# Mutating a minibinder against a Klebsiella pneumoniae fimbrial chaperone

The site on this fimbrial biogenesis chaperone from Klebsiella pneumoniae posed a mixed chemical problem. Its strands offered backbone hydrogen bonds, but their side chains interleaved oily groups with lysines and arginines, and an 80-residue minibinder had to accommodate both.

Target sequence: IPSAHSPVENTGWLKCSGIRISYLEGKQKNVVRIFKLDGQLPTDRESLFFFNTTSIPASSTEADRNTLQIAVRTKLKLIFRPKSLSDDVPVNHAKELSWSRSGNQVIVKNPSPFYINFMFIKVNGQSLIMKDKNFVAPFSSASYALPSTNGGKVEWKIINDMGGQSDLYQSSL

Starting binder: GVDVENFVLINDEGKPEYTTTKKVETDDGKVIKVTATAEKKGDDEWDFTAEFFVADKDNNEEKNFKSIPGTKFLFSIERE

Folding the sequences together gives this model.
């Protein structure tokens, strides 16, 4: 899909490996239809897509200009969970993360088939900067700049399926 | 603009609807509420809707949120 990163207006559809999204015209609110394409997504692990939207308000009246002229941008993670994982949830695997140091970075390894979305990661009480990657992919690693050179304690919470936070987990680094 | 991050789970279990809500404060004293819903419409189909509401920061009980009208809706998608 040559323009997966390019925004389109509400008259078309997009295809991104494994899914297709099309805008449903004629609805009173902005609705898109998401189609999962057979054979395009793994069946043994979750898949992650980023869905970005921008809603730009109209200039409707002079009175509205002072109160409602806010463009709203959202960046949404769409996480597809195949049927083989339906009896399990990511929070069951939060304690299975392993942590190590490599130079001035901390590395987390995720042995599970789920995307692990972090609420926070702390090393020696100091939160890590996660900017563009507040998650670790299935069967994958992620790395973060270490806030100090000392070894120590890593603490973390993840986001559960309902958007809430998990228990606190900790490990030696 | 205002940046809102959220996530929506879609799955083969066939949950009929999945909804999340996120609130964010703006620099100009407003609170934006985003409600994102994925509703299953068929075996491999879901409808996704995002609705946007605004309230004053000092008057942000649920009853005080008003919908934000929009005339342009731009979207994009990328795979991780």
């Amino acid at each position: 899909i040559p323009s997966a990163h390019s925004p389109v207006e509400n008259t078309g559809w997009l295809k991104c490996s494994g899914i297709r999204i099309s805008y449903l015209e004629g609805k009173q609110k902005n609705v898109v239809r998401i189609f999962k394409l057979d054979g395009q997504l793994p069946t043994d692990r979750e898949s992650l897509f980023f869905f970005n939207t921008t809603s730009i308000p109209a200039s409707s009246t002079e009175a509205d200009r002072n109160t409602l002229q806010i463009a709203v941008r959202t960046k949404l993670k769409l996480i597809f969970r195949p049927k083989s994982l339906s009896d399990d949830v990511p929070v069951n695997h939060a304690k299975e993360l392993s942590w190590s140091r490599s130079g001035n970075q901390v590395i987390v390894k995720n042995p599970s088939p789920f995307y692990i979305n972090f609420m926070f990661i702390k090393v020696n009480g100091q939160s890590l900067i996660m900017k563009d990657k507040n998650f670790v992919a299935p069967f994958s690693s992620a790395s973060y700049a270490l806030p100090s050179t000392n070894g120590g304690k890593v603490e973390w919470k993840i986001i559960n399926d309902m958007g809430g936070q998990s228990d606190l987990y900790q490990s030696s680094l | 603009g205002v940046d809102v991050e959220n996530f929506v789970l879609i799955n083969d279990e066939g949950k009929p609807e999945y909804t999340t809500t996120k609130k964010v404060e703006t620099d100009d004293g407003k609170v934006i509420k985003v409600t994102a819903t994925a509703e299953k419409k068929g075996d491999d189909e879901w409808d996704f809707t995002a609705e946007f509401f605004v309230a004053d920061k000092d008057n942000n009980e649920e009853k005080n949120f008003k919908s934000i009208p929009g005339t342009k809706f731009l979207f994009s998608i990328e795979r991780e």

All structures and binding changes described here were computed, not observed in an experiment. Each step mutated the current lead, initially the starting binder, and mutations were carried forward only where stated.

1. D3W left predicted binding about level with the start. On strand 1, the binder's aspartate had formed a salt bridge with target R73, and tryptophan lay against that arginine instead, possibly a compensating contact.

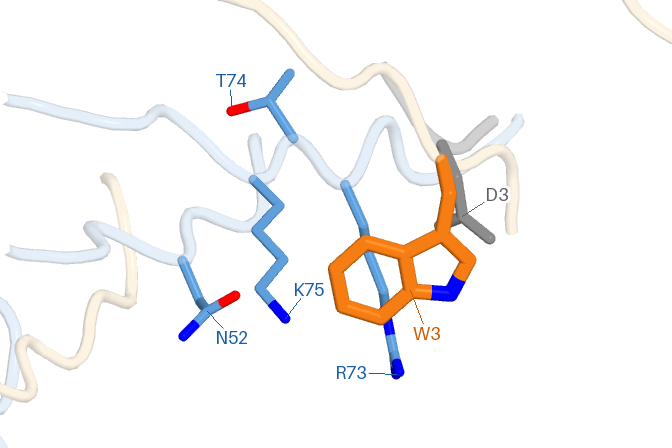
D3W near target R73 and K75, with the old side chain gray, the new one orange and target residues blue. Each close-up shows one of several predicted models, with close polar atoms joined by dashes; the text follows the consensus of the predictions, so the two can differ.

2. D44W with L74W weakened modelled binding. In a binder loop, W44 still touched target K36 but lost the salt bridge and backbone hydrogen bond to it. On strand 6, W74 exchanged target E9 for S3, H5, T54 and I56. Wider contact did not ensure improvement, though neither mutation could be blamed alone.

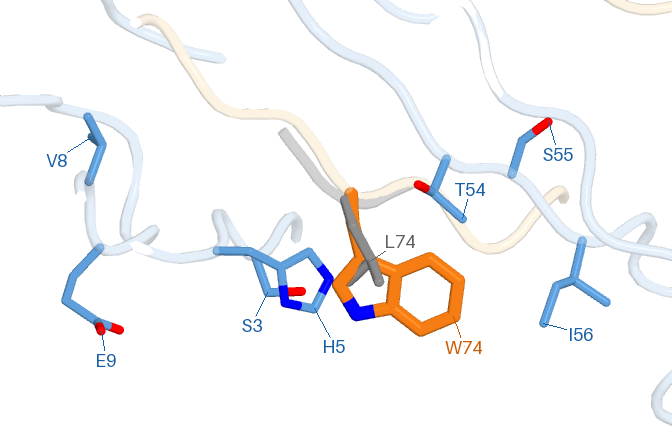
L74W among target S3, H5, E9, T54 and I56.

3. According to the prediction, D44N with R79M made the binder no better or worse. N44 hydrogen-bonded to target K36 and D38, giving up a salt bridge but also a likely repulsion from D38. On strand 6, M79 lost the hydrogen bonds to target S17 and stayed against F49.

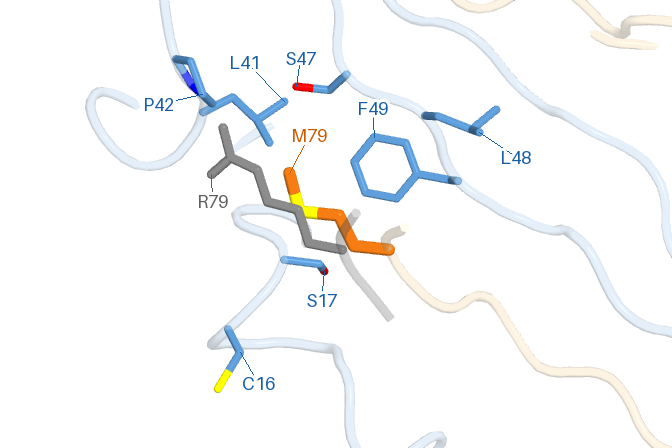
R79M beside target S17 and F49.

4. With A50L and T71K, computed binding rose greatly, and this variant became the current lead. On strand 5, alanine had only grazed target N30, whereas leucine reached T53 and its backbone bonded to N30. Position 71, on strand 6, touched target A58 before and after. Better filling of space by L50 was a plausible cause, but the mutations were never separated.

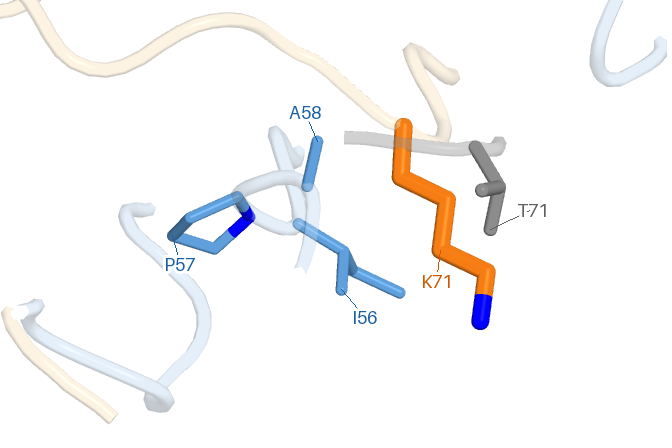
T71K beside target I56, P57 and A58.

5. L9I with P69K reduced predicted engagement relative to the current lead. On strand 2, L9 had touched target L76 and L78 and paired with the backbone of K77 and I79. I9 lost that pairing and met target I79, R81 and D161, suggesting a slipped strand. The binder's loop residue K69 only brushed target K27 and Q28, so its role was unclear.

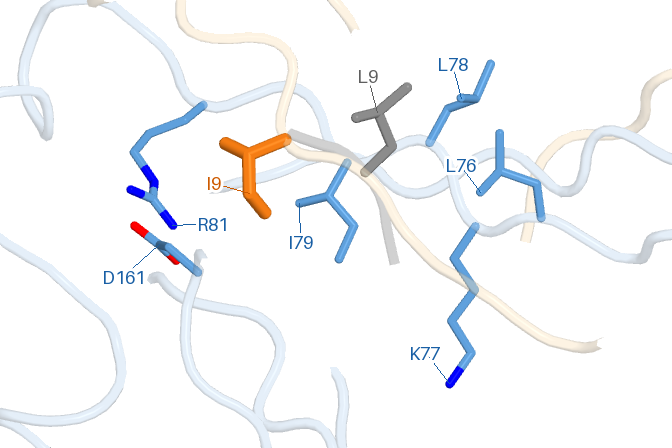
L9I with target L76, L78, I79, R81 and D161.

6. F7M with G70N strengthened modelled binding, and both were carried forward. On strand 2, M7 traded contact with target L76 and a backbone bond to K77 for packing against K77, I79, N117 and I159. In a binder loop, where glycine had scarcely reached the target, N70 hydrogen-bonded to target N30 and the K27 backbone. Either change could have helped.

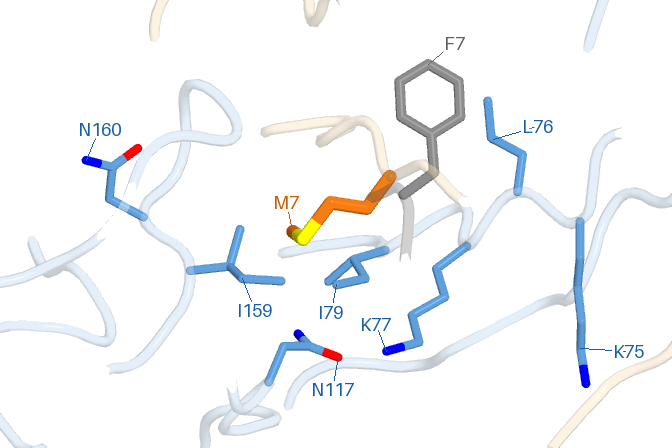
F7M among target L76, K77, I79, N117 and I159.

7. V2W with N11D was predicted to make the binder far worse at holding the target. On strand 1, W2 kept contact with target V72 but lost I70 and the backbone bonds to A71 and R73, perhaps because its ring was too bulky. On strand 2, D11 left target S86 for F80, P82 and the R81 backbone. The damage could not be apportioned.

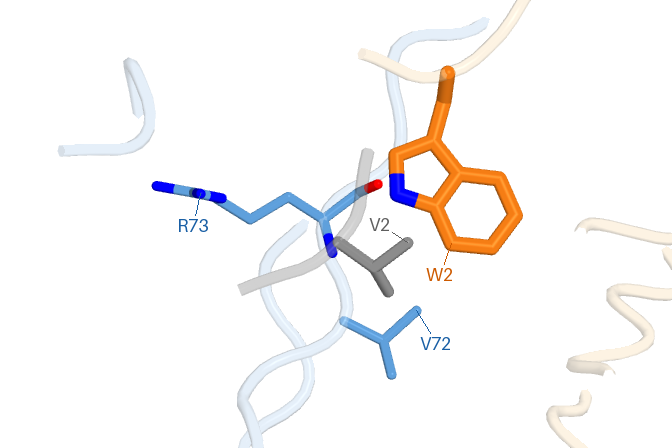
V2W near target V72 and R73, with the old binder overlaid on the new pose.

8. With D56I, computed binding dropped. The strand 5 aspartate had lain at the fringe of target R65 and N66, and isoleucine found no lasting partner. Elsewhere, binder I32 lost target L68. These small changes did not clearly explain the result.

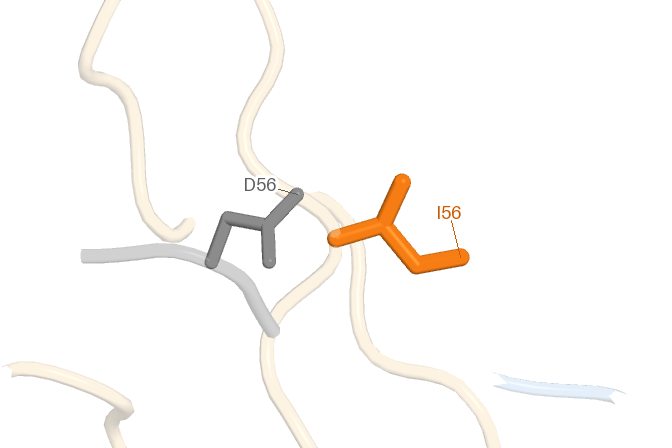
D56I, with the old binder overlaid on the new pose and no target residue close enough to draw.

9. F52Y with E80Q reduced predicted engagement. On strand 5, Y52 kept its packing and added a hydrogen bond to target T53, while terminal Q80 lost contact with target F50 and a hydrogen bond to Y115. That loss, or the cost of stripping water from the new hydroxyl, may have outweighed the gain.

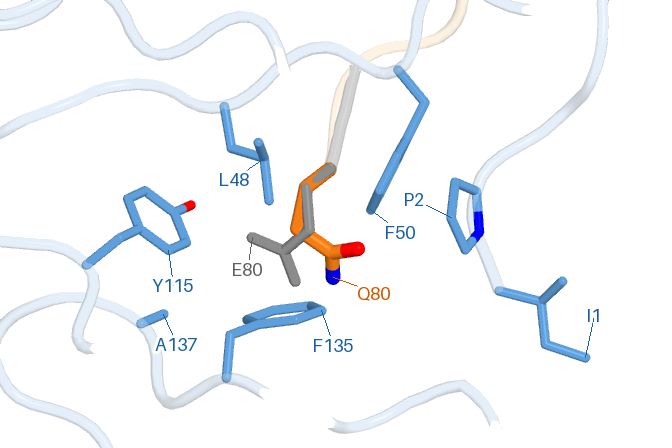
E80Q among target L48, F50, Y115 and F135.

10. N11L strengthened modelled binding and joined the current lead. Asparagine had contacted target R81 and S86, whereas leucine lay against I34 and paired with the backbone of I79 and R81. Binder M7 also gained a backbone bond to target K75. A nonpolar side chain probably helped seat strand 2 against this oily patch.

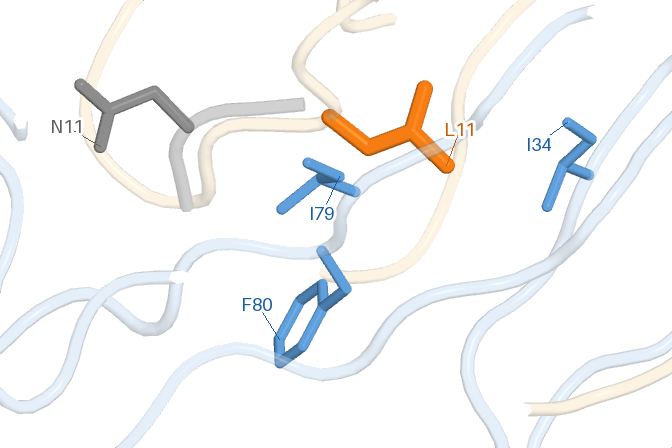
N11L near target I34, I79 and F80, with the old binder overlaid on the new pose.

11. According to the prediction, Y18P loosened the binder's hold. Tyrosine on strand 3 had rested against target D161, and proline made no stable contact. Binder N6 and M7 also lost backbone bonds to target K75. Proline lacks a backbone NH and suits strands poorly, so the disturbance may have spread.

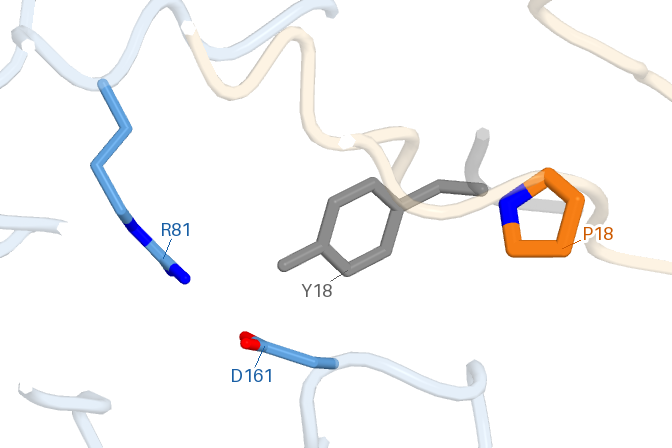
Y18P near target R81 and D161.

12. With D3T and R79L, computed binding held steady. T3 gave up the salt bridge to target R73 but touched R73 and K75, while L79 lost target S17 and retained F49. As in steps 1 and 3, neither charge appeared essential.

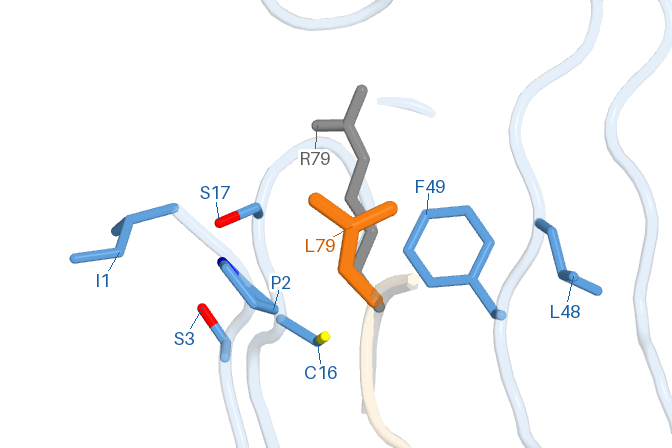
R79L beside target S17, L48 and F49.

13. L9E with F75W gave predicted engagement comparable to the current lead. Unlike the earlier isoleucine, E9 preserved the backbone pairing with target K77 and I79 and the contact with L78. On strand 6, W75 lost target T53 but remained among L14, I21, Y23 and F51, a hydrophobic pocket that apparently accepted either ring.

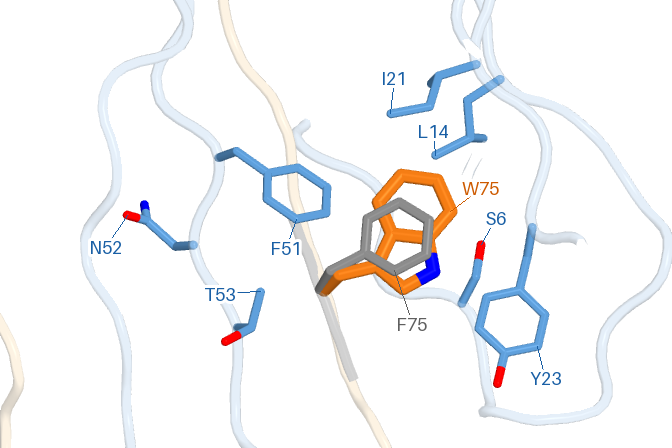
F75W among target L14, I21, Y23 and F51.

14. V4A with E5D left the binder about equally potent in the model. On strand 1, A4 kept the backbone bonds to target R73 and K75, which did not require valine's branches. The shorter D5 lost the salt bridge to target K75, at no evident net cost.

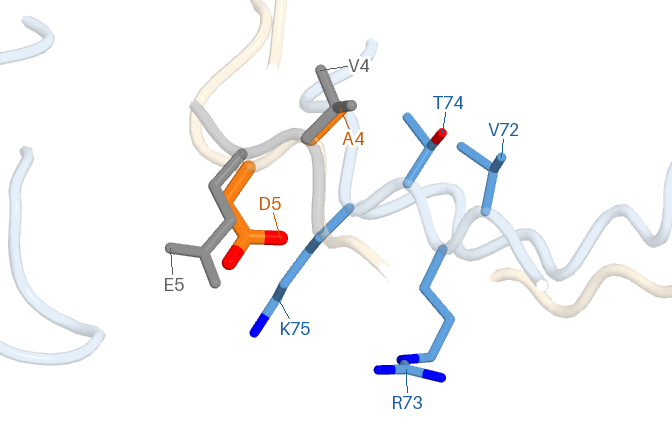
V4A and E5D alongside target V72, R73, T74 and K75.

15. G14Q with E45M was predicted to make the binder no better or worse. Loop residue Q14 replaced a backbone hydrogen bond to target S86 with contacts to K83 and S86. On strand 5, M45 lost the salt bridge to target R33 but still lay against R33 and F35, which may have sufficed.

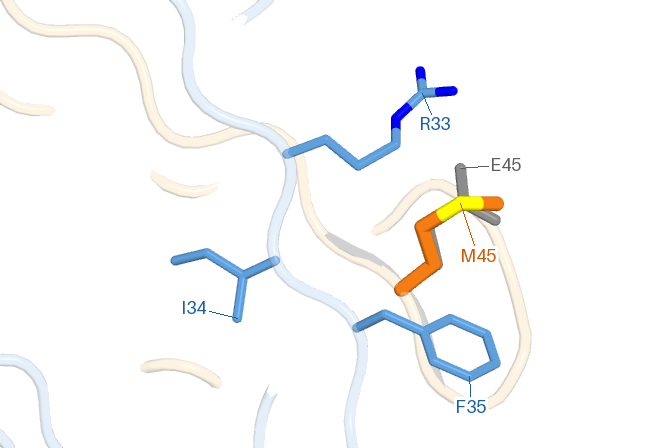
E45M beside target R33, I34 and F35.

16. With S67K, computed binding held steady. The binder's loop serine had hydrogen-bonded to target Q28, and lysine leaned against that residue instead, suggesting little preference between these interactions.

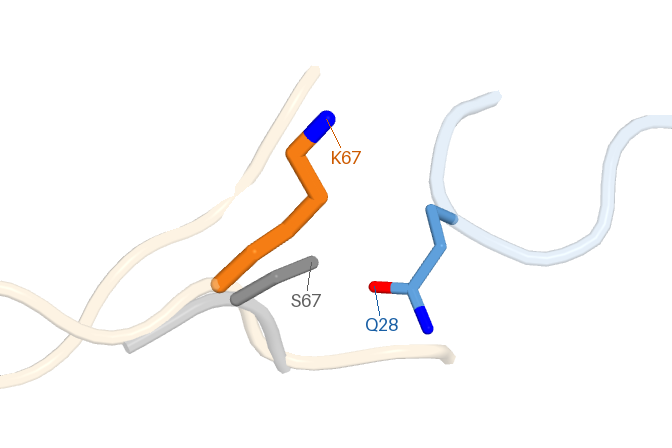
S67K beside target Q28.

17. E5F left predicted engagement about unchanged. Phenylalanine exchanged the salt bridge to target K75 for packing along T74 and K75. Together with step 14, this suggested that the bridge was dispensable.

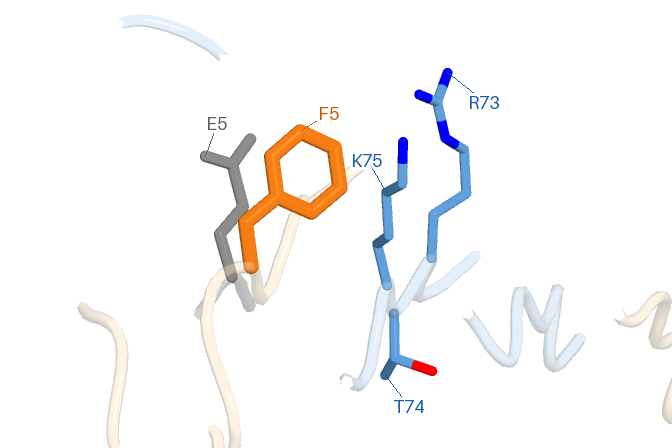
E5F beside target R73, T74 and K75.

18. L11Y left modelled binding about level with the current lead. Tyrosine preserved the backbone pairing with target I79 and R81 and touched L78, I79 and F80 instead of I34. The patch seemed to accept an aromatic ring as readily as leucine.

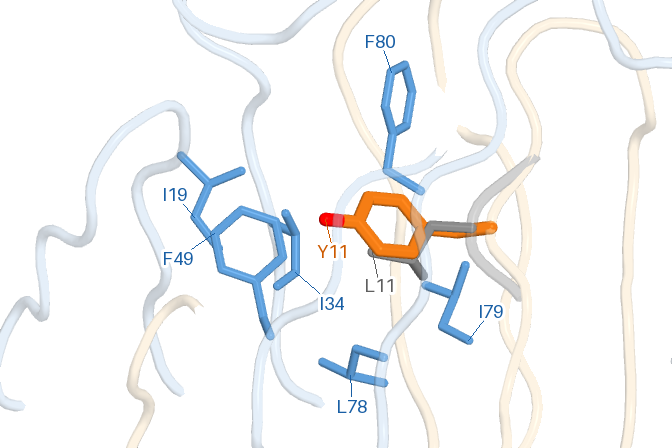
L11Y among target I34, L78, I79 and F80.

The best design overall came from step 10. It carried F7M, N11L, A50L, G70N and T71K, and its predicted binding was far better than that of the start, with a confidently modelled interface.

Final binder: GVDVENMVLILDEGKPEYTTTKKVETDDGKVIKVTATAEKKGDDEWDFTLEFFVADKDNNEEKNFKSIPNKKFLFSIERE

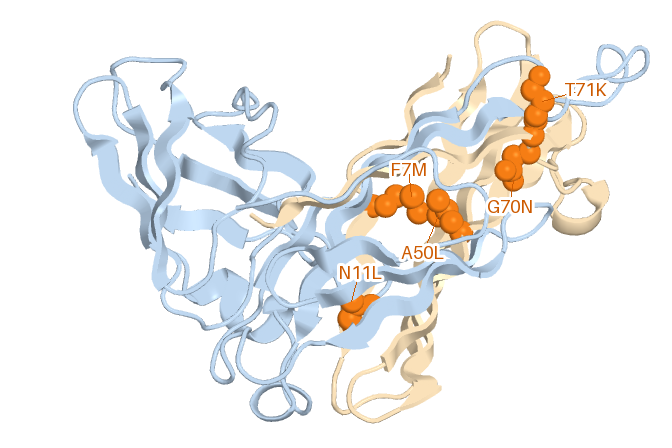
The final complex, with the target pale blue, the binder pale orange and side chains that differ from the start as orange spheres.

The predictions favored a binder that paired its backbone extensively with the target's strands. Binder strands 1 and 2 followed target A71 to R81, strand 5 followed N30 to I34, and strand 6 followed F50 to I56. Nonpolar side chains accompanied that pairing: leucine or tyrosine at binder position 11, phenylalanine or tryptophan at 75, and leucine at 50, tested only together with K71. M7 and N70 were likewise favored as a pair. Binder F48, F73 and I77 also met nonpolar target surfaces but were never varied.

Salt bridges from binder positions 3, 5, 44 and 45 appeared replaceable, as did the arginine at 79. The predictions disfavored proline at 18 and isoleucine at 56, along with the pairs V2W/N11D, D44W/L74W, L9I/P69K and F52Y/E80Q. Most of those variants lost backbone hydrogen bonds to the target. Some neutral variants lost the bond from binder M7 too, so not every bond was essential, but on balance the predictions favored keeping the strands paired and filling the oily patches beside them.